The target is small ribosomal subunit protein bS18 from Actinomycetes.

Target sequence: MSPRRADRKPLKPRPNPLDQAGITYIDYKDVGLLRTFLSDRGKIRSRRVTRVTVRQQRQLARAVKNAREMALLPYAPR

Starting antibody Fv, with heavy (HC) and light (LC) chains each numbered sequentially: VH: QVQLVQSGAEVKKPGSSVKVSCKASGGTFTKNPMHWVRQAPGQGLEWIGRINPKNGKTNYNQKFKGRATITADKSTSTAYMELSSLRSEDTAVYYCARASSSSSTSLTYWGQGTLVTVSS VL: QIQLTQSPSSLSASVGDRVTITCSASSSVRWLYWYQQKPGKAPKAWIYYNTNLASGVPSRFSGSGSGTDYTLTISSLQPEDFATYYCQQISNALQTFGGGTKVEIK

The two are predicted to dock like this:
Amino acid sequence: MSPRRADRKPLKPRPNPLDQAGITYIDYKDVGLLRTFLSDRGKIRSRRVTRVTVRQQRQLARAVKNAREMALLPYAPR
Amino acid sequence: QVQLVQSGAEVKKPGSSVKVSCKASGGTFTKNPMHWVRQAPGQGLEWIGRINPKNGKTNYNQKFKGRATITADKSTSTAYMELSSLRSEDTAVYYCARASSSSSTSLTYWGQGTLVTVSS
Amino acid sequence: QIQLTQSPSSLSASVGDRVTITCSASSSVRWLYWYQQKPGKAPKAWIYYNTNLASGVPSRFSGSGSGTDYTLTISSLQPEDFATYYCQQISNALQTFGGGTKVEIK
């Protein structure tokens, strides 16, 4: 049991990293950005981890798909 | 390739305003925000603000809120920065800058800079 | 608003030296950027997302750090590396530059 559980204040939600950075468009050529949302196996992390909106997650998925098709990112190795 | 071409140098008196333009060519004007950054002689870089040209939303450095106005005209692919109530401390080179598609938050493309001199 | 403190403000070094520049943030940042600027020129994007070299940046440059403390390192200084280096961060769509570190020839 973690100490101070009964008097712990609620943690602030982690901010949406795309909104925090002012990113308005997820470009498939920005592989550095895309990699920050991928697991070690190259899969897109769940929204619980990415903290982006549903719309942004869909844009991220499209950008990753496009980057793989353009050989800028590898396909997942399994 | 994105190119940013700014309006020419200006000499202004204290208390007046200046409006600097930045015409973008290449790429898609509405895809990334346009940023304005200034640099006083011998000094560091200072972010003024940005505009999202798609929807006109702006964000300003608090230091310039109330004096700086950033606008964009999608039809001409041109952004503008107006600074009012000029003081001698506003003498600087003013840059427009924006990200590239390959590093969407890093300011990859910069205009040539516009020297604004404020003196009596 | 997050403040970035660069250290040192200037340094003198010889060709071949290992140079380290630091950037400390007043609170945690997710992504830190570096820019190189030579006199009379616009800044150039140099390092993005903490560690990624921009196109054309020599491999002797590296970025490291996380949270509040970040470092730009030049493993073996070259004559073309004499410039001013700025760190930058973005928080809540607001951007902040560090005060710069001028690297001069000894």
């Amino acid at each position: 049991m973690s100490p101070r559980r009964a008097d712990r204040k609620p943690l602030k939600p982690r901010p949406n990293p795309l909104d925090q950075a002012g990113i308005t468009y997820i470009d498939y050529k920005d592989v550095g950005l895309l990699r920050t949302f991928l697991s070690d196996r190259g899969k897109i992390r769940s929204r619980r981890v990415t903290r982006v909106t549903v719309r942004q997650q869909r844009q991220l998925a499209r950008a990753v798909k496009n980057a793989r098709e353009m050989a800028l990112l590898p396909y997942a190795p399994r | 390739q994105v190119q940013l071409v700014q309006s020419g140098a200006e000499v202004k008196k204290p208390g007046s305003s200046v409006k600097v333009s930045c015409k973008a060519s290449g790429g898609t004007f509405t895809k990334n925000p346009m940023h304005w950054v200034r640099q006083a002689p011998g000094q560091g870089l200072e972010w003024i603000g940005r505009i999202n040209p798609k929807n006109g939303k702006t964000n300003y450095n608090q230091k310039f809120k109330g004096r700086a106005t950033i606008t964009a005209d999608k039809s001409t692919s041109t952004a503008y920065m107006e600074l009012s109530s000029l003081r001698s401390e506003d003498t600087a080179v003013y840059y427009c800058a924006r990200a590239s598609s390959s590093s969407s938050t890093s300011l990859t493309y910069w205009g040539q800079g516009t020297l604004v001199t404020v003196s009596s | 608003q997050i403040q970035l403190t660069q250290s040192p403000s200037s340094l003198s070094a010889s060709v071949g030296d290992r140079v380290t520049i630091t950037c400390s943030a007043s609170s945690s940042v997710r992504w830190l950027y570096w820019y190189q600027q030579k006199p009379g020129k616009a800044p150039k994007a140099w390092i993005y997302y903490n560690t990624n070299l921009a196109s054309g940046v020599p491999s002797r440059f590296s970025g490291s750090g996380s949270g509040t403390d970040y470092t730009l390192t030049i493993s073996s200084l070259q004559p073309e590396d004499f410039a001013t280096y700025y760190c930058q961060q973005i928080s809540n769509a607001l951007q902040t530059f560090g005060g710069g570190t001028k690297v001069e020839i000894k």

All structures and outcomes here come from computation, and none from experiment.

## Candidate 1: HC 52, 102 and 103

The edits are HC N52→L, S102→Y and S103→T. N52 grazes target T24, S102 grazes target K29 and D30, and S103 grazes D30. The candidate scores level with the baseline, the best design so far, which remains the starting antibody. HC Y102 rests against K29, but backbone hydrogen bonds from HC S101 and LC A93 disappear, perhaps cancelling the gain.

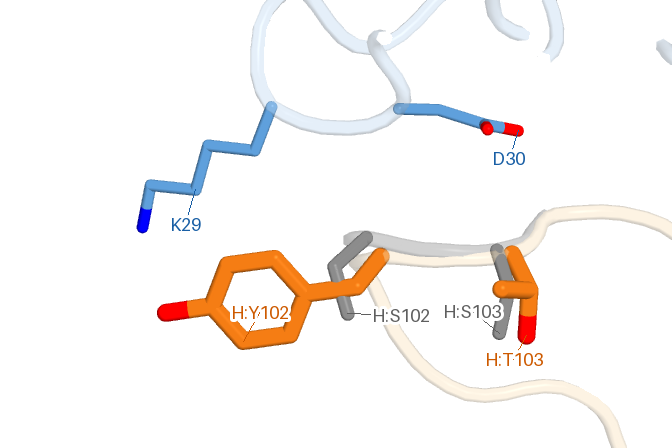
HC S102→Y and S103→T beside target K29 and D30, with old side chains gray, new ones orange and target residues blue. Only one of the repeated predictions is pictured each time, with dashes for its possible hydrogen bonds; the description keeps to bonds found in a majority of the models.

## Candidate 2: HC 101, LC 30 and 93

HC S101→K replaces a serine contacting target D27 and D30, LC R30→Y an arginine against target P17 and near the like-charged R14, and LC A93→H an alanine backbone-bonded to target Q20. The modelled interface holds steady, and the baseline stays. LC H93 adds a hydrogen bond to target D19 and LC Y30 still meets P17, while HC K101 loses the serine's grip. These effects may offset each other.

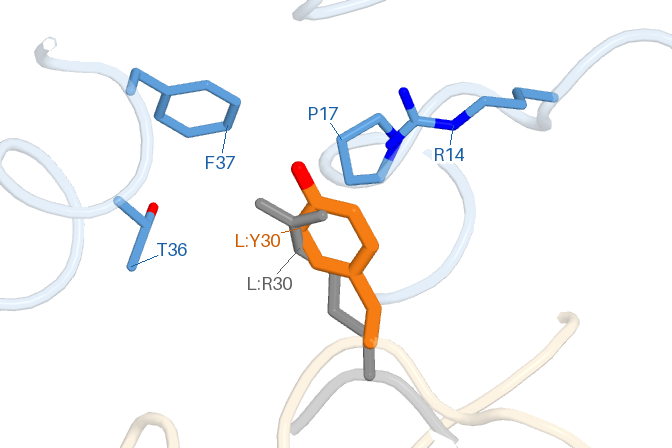
LC R30→Y with target R14, P17, T36 and F37.

## Candidate 3: HC 102, LC 51

HC S102→G trims a residue skimming target K29 and D30, and LC T51→S changes one with no lasting contact. By the model, binding is about as likely as before, so neither is kept. The new residues remain peripheral, suggesting that both old side chains are dispensable.

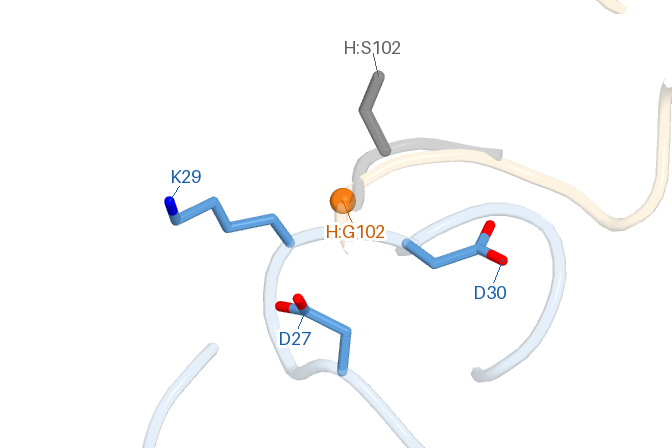
HC S102→G with target D27, K29 and D30.

## Candidate 4: HC 52, LC 91

HC N52→D and LC S91→Y change residues that only brush target T24 and Q20, respectively. The modelled interface improves, and both edits enter the baseline. LC Y91 now lies against Q20, and neighboring LC N92 gains a hydrogen bond to it. HC D52 still only brushes T24, so the tyrosine's larger surface is a plausible explanation, though neither edit is tested alone.

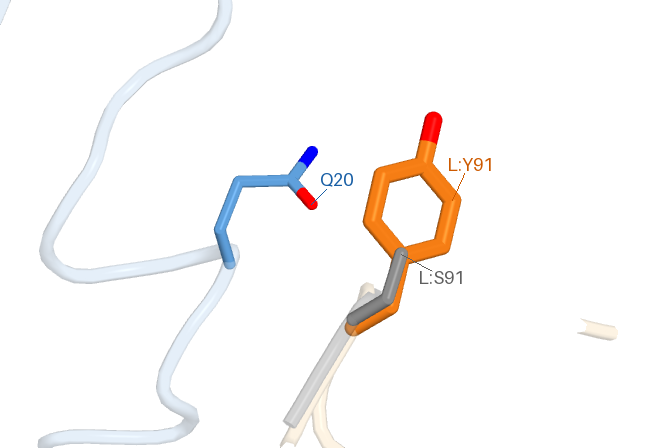
LC S91→Y with target Q20.

## Candidate 5: HC 52, LC 49 and 92

Next come HC D52→Y, LC Y49→R and LC N92→R. D52 grazes target T24, Y49 hydrogen-bonds to target D30 while covering G32 and L33, and N92 hydrogen-bonds to target Q20. This scores far below the baseline. The model cannot place the antibody reliably, so the cause is uncertain, but replacing the well-connected Y49 and N92 is a likely cost.

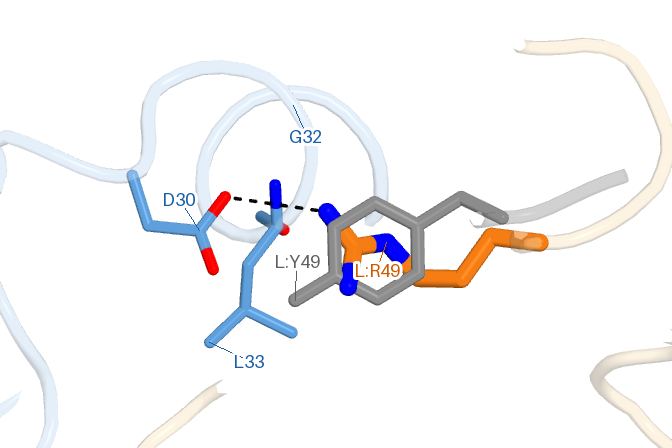
LC Y49→R with target D30, G32 and L33.

## Candidate 6: HC 52, LC 30 and 93

HC D52→T, LC R30→Y and LC A93→H alter a slight contact with target T24, packing against target P17 and a backbone bond to target Q20. The result is less likely to bind, by the model. LC Y30 gains a hydrogen bond to target P15, but HC T52 leaves T24, HC R50 releases target G22, and LC N92 loses a bond to Q20. Those losses probably outweigh the gains.

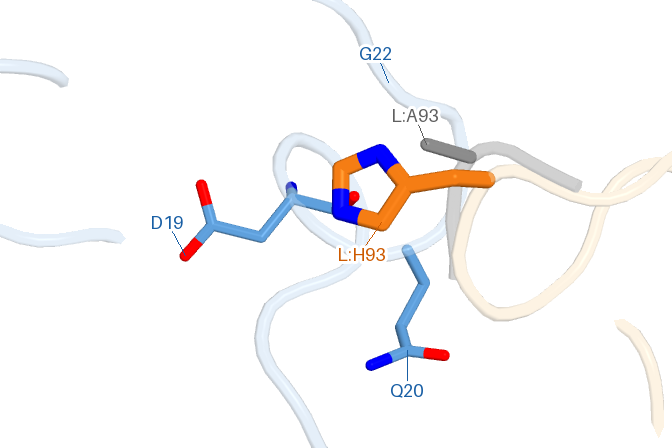
LC A93→H with target D19, Q20 and G22.

## Candidate 7: HC 50 and 102

HC R50→Y replaces an arginine hydrogen-bonded to the backbone of target G22, and HC S102→T a serine skimming target K29 and D30. The modelled interface deteriorates sharply. T102 settles against K29, but Y50 hardly reaches G22. A rigid ring probably cannot put a hydrogen-bond donor where the long, flexible arginine does.

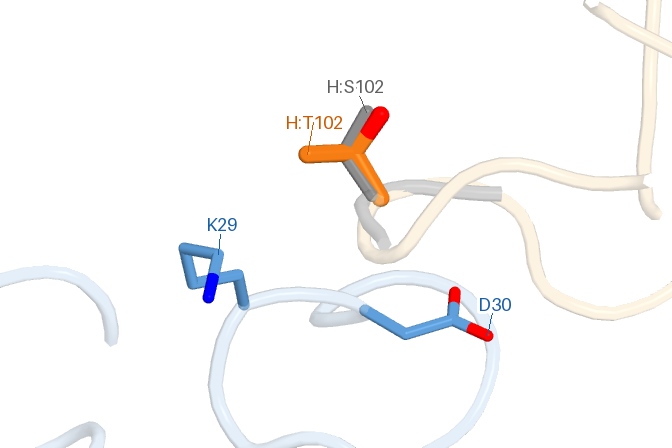
HC S102→T with target K29 and D30.

## Candidate 8: HC 101 and 105

This candidate pairs HC S101→D with T105→S. In the baseline, S101 lightly touches target D27, K29 and D30, and T105 sits against target I23. The model rates binding much less likely. S105 loses I23, D101 only grazes D27, and HC R50 lets go of target G22. Removing threonine's methyl group and placing an acid near target aspartates could both hurt.

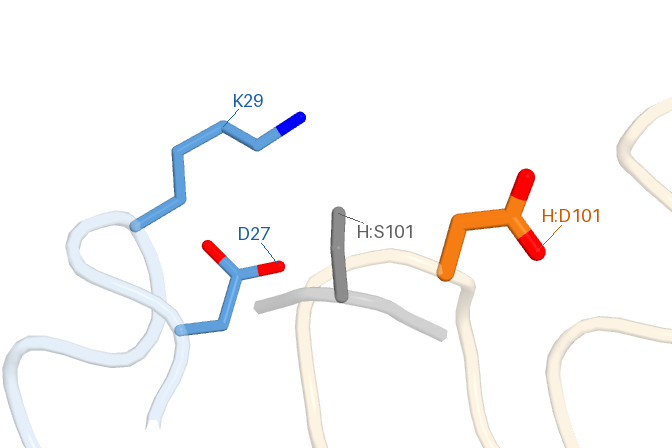
HC S101→D with target D27 and K29.

## Candidate 9: HC 54 and 55

HC K54→V and N55→D change residues with no consistent target contact. The pair scores above the baseline and is carried forward. V54 nestles against target T24, D55 brushes it, and HC D52 now hydrogen-bonds to it. Threonine offers both a methyl and a hydroxyl, so a nonpolar neighbor plus a hydrogen-bond acceptor probably suits it.

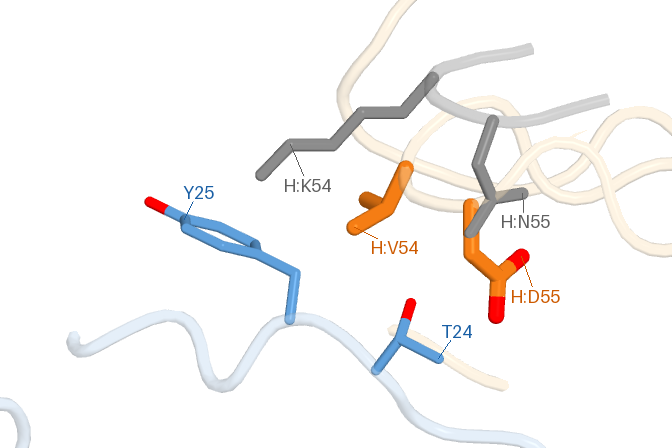
HC K54→V and N55→D with target T24 and Y25.

## Candidate 10: HC 105, LC 92

HC T105→E changes the residue against target I23, and LC N92→S one that holds target Q20 through both backbone and side chain. Predicted binding becomes far less likely, and no dependable arrangement emerges. A charge may sit poorly beside isoleucine, and serine may be too short to stand in for asparagine.

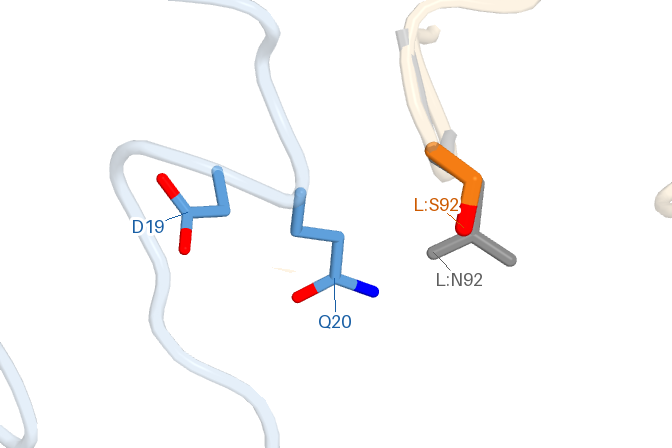
LC N92→S with target D19 and Q20.

## Candidate 11: HC 50 and 102, LC 30

Here HC R50→Q joins HC S102→G and LC R30→Y. R50 bonds to target G22, S102 skims target K29 and D30, and R30 leans on target P17. The combination falls well below the baseline. LC Y30 keeps P17 and reaches target Q20, but HC Q50 loses G22, and the hold on target T24 loosens. Since S102→G was tolerated in candidate 3, losing R50 is the leading suspect.

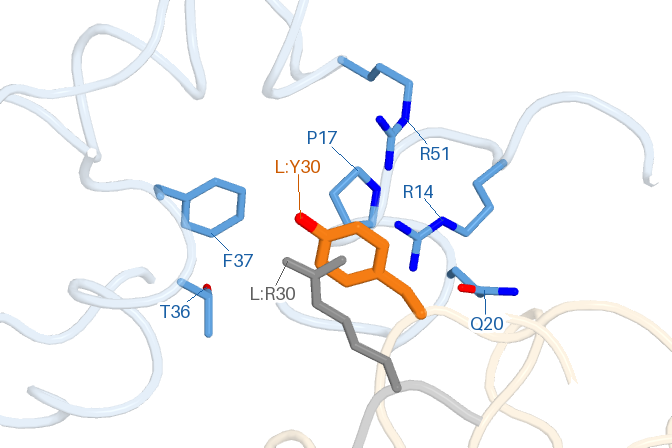
LC R30→Y with target R14, P17, Q20, T36, F37 and R51.

## Candidate 12: HC 52 and 102, LC 92

HC D52→N and LC N92→D swap residues hydrogen-bonded to target T24 and Q20, while HC S102→T revisits the light contact with target K29 and D30. The modelled interface deteriorates badly. T102 meets K29, but N52 and D92 lose their bonds, and HC R50 shifts from target G22 to Q20. Aspartate and asparagine have similar shapes, so their different charge and hydrogen bonding probably matter here.

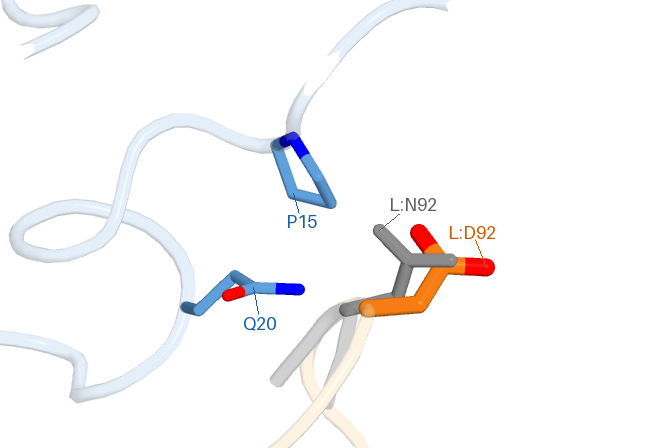
LC N92→D with target P15 and Q20, the old binder overlaid on the new pose.

## Candidate 13: LC 90 and 93

LC I90→R replaces an isoleucine resting on target A21, and LC A93→V an alanine backbone-bonded to target Q20. By the model, this antibody is far less likely to bind. Its position on the target is unresolved, but a long, charged arginine seems ill-suited to A21, and branched valine could crowd the backbone bond.

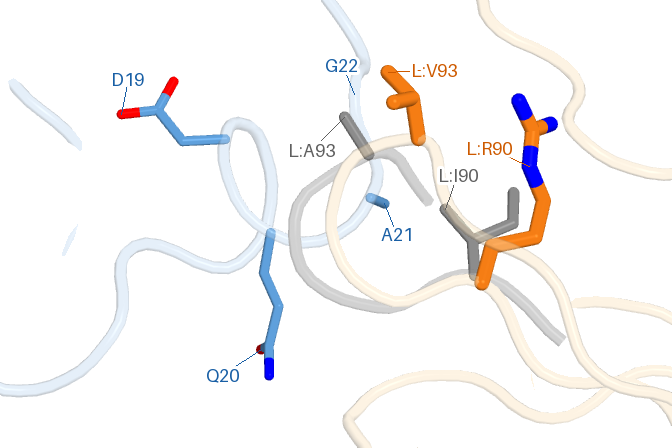
LC I90→R and A93→V with target D19, Q20, A21 and G22.

## Candidate 14: HC 102 and 103

HC S102→Y and S103→K enlarge serines that graze target D30, with S102 also near target K29. The candidate scores far below the baseline, leaving no trustworthy contacts to explain why. Y102 was tolerated in candidate 1, which points tentatively to the lysine or to the two bulky residues together.

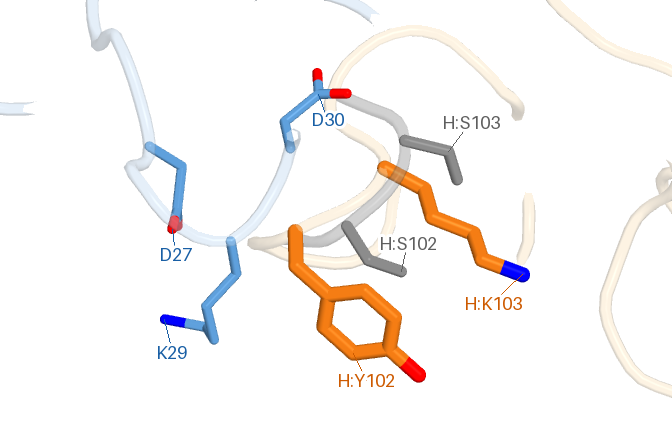
HC S102→Y and S103→K overlaid on the baseline pose, with target D27, K29 and D30.

## Candidate 15: HC 101 and 104, LC 51

The edits are HC S101→L, HC S104→Q and LC T51→S. Both serines hydrogen-bond to target D30, S101 also touches target K29, and T51 has no regular partner. The modelled interface deteriorates. Q104 reaches the backbone of target Y25 and D27, but the side-chain bond to D30 goes, as does the backbone bond from position 101. Contacts with target T24 also fade, suggesting that the larger residues shift the heavy chain.

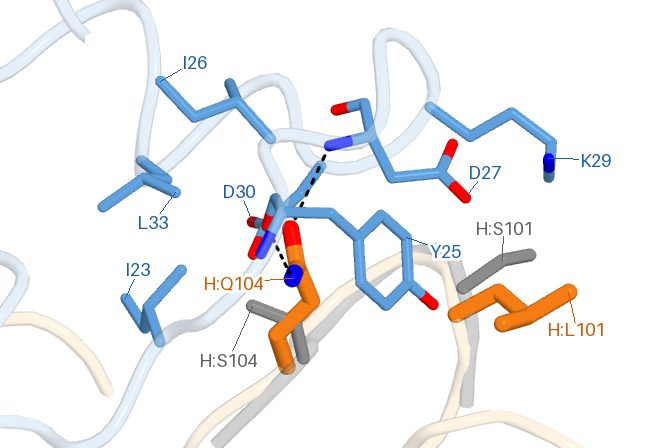
HC S104→Q and S101→L with target I23, Y25, I26, D27, K29, D30 and L33.

## Candidate 16: HC 99, LC 30 and 51

HC A99→G and LC T51→S change residues without steady contacts, and LC R30→I replaces the arginine against target P17. The model finds binding more likely, and all three join the baseline. LC I30 touches both P17 and target Q20, while the other two stay out of contact. A compact nonpolar side chain may suit proline, especially near positive target R14, though an indirect contribution from the other edits is possible.

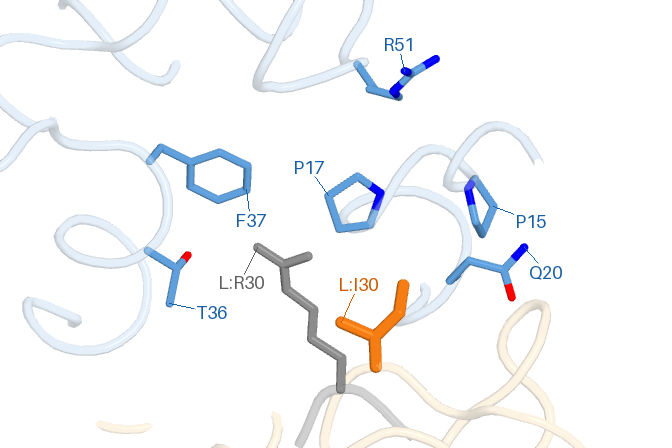
LC R30→I with target P15, P17, Q20, T36, F37 and R51.

## Candidate 17: HC 103, LC 49

HC S103→G removes a side chain that brushes target D30, and LC Y49→R replaces the tyrosine spanning target D30, G32 and L33. The result lands far below the baseline, with no reliable placement. Both candidates carrying Y49→R fare this way, suggesting that attraction to D30 cannot make up for the ring's fit.

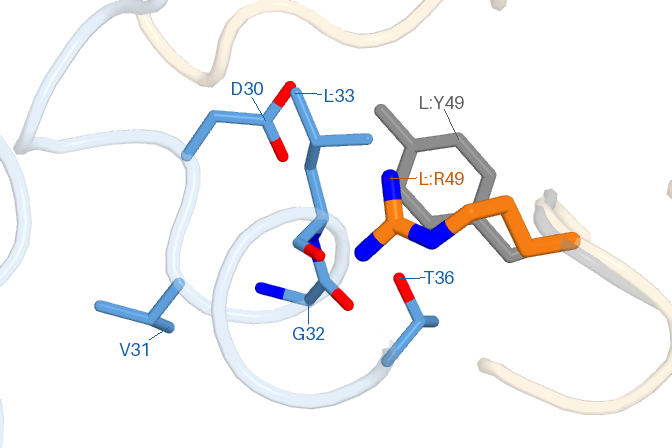
LC Y49→R overlaid on the baseline pose, with target D30, V31, G32, L33 and T36.

## What the predictions favor

The best design is candidate 16, carrying HC N52→D, K54→V, N55→D and A99→G with LC R30→I, T51→S and S91→Y. It scores far above the start, and its predicted interface is moderately confident.

Final sequence: VH: QVQLVQSGAEVKKPGSSVKVSCKASGGTFTKNPMHWVRQAPGQGLEWIGRIDPVDGKTNYNQKFKGRATITADKSTSTAYMELSSLRSEDTAVYYCARGSSSSSTSLTYWGQGTLVTVSS VL: QIQLTQSPSSLSASVGDRVTITCSASSSVIWLYWYQQKPGKAPKAWIYYNSNLASGVPSRFSGSGSGTDYTLTISSLQPEDFATYYCQQIYNALQTFGGGTKVEIK

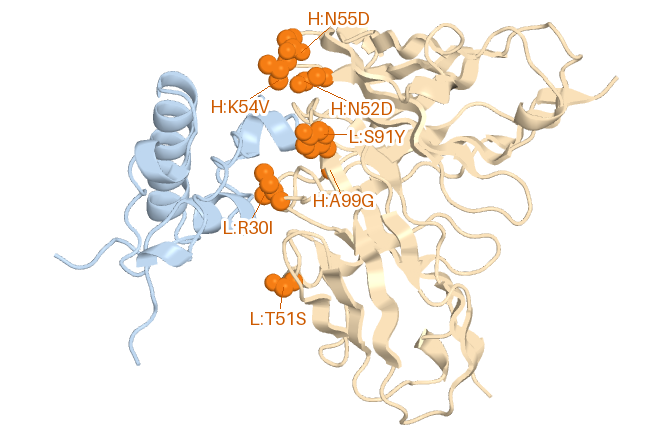
The final complex, with the target pale blue, the binder pale orange and side chains that differ from the start as orange spheres.

Because edits came in groups, preferences at single positions are inferences. On the light chain, the predictions favor surrounding target P17, Q20 and A21 with nonpolar LC I30 and I90, aromatic Y91, the amide of N92 and the backbone of A93. They also keep the rings of LC W31 and Y49 against target L33, with Y49 bonding to target D30.

On the heavy chain, they favor a long donor, HC R50, at the backbone of target G22, and an acceptor with a nonpolar neighbor, HC D52 and V54, at target T24. HC T105 covers target I23, HC K31 lies along target Y25, and the small, polar HC S101 and S104 hydrogen-bond to target D30.

The predictions argue against replacing HC R50, LC Y49 or LC N92, putting charge at LC 90 or HC 105, placing an acid at HC 101, or crowding the HC 101–104 loop with several large side chains.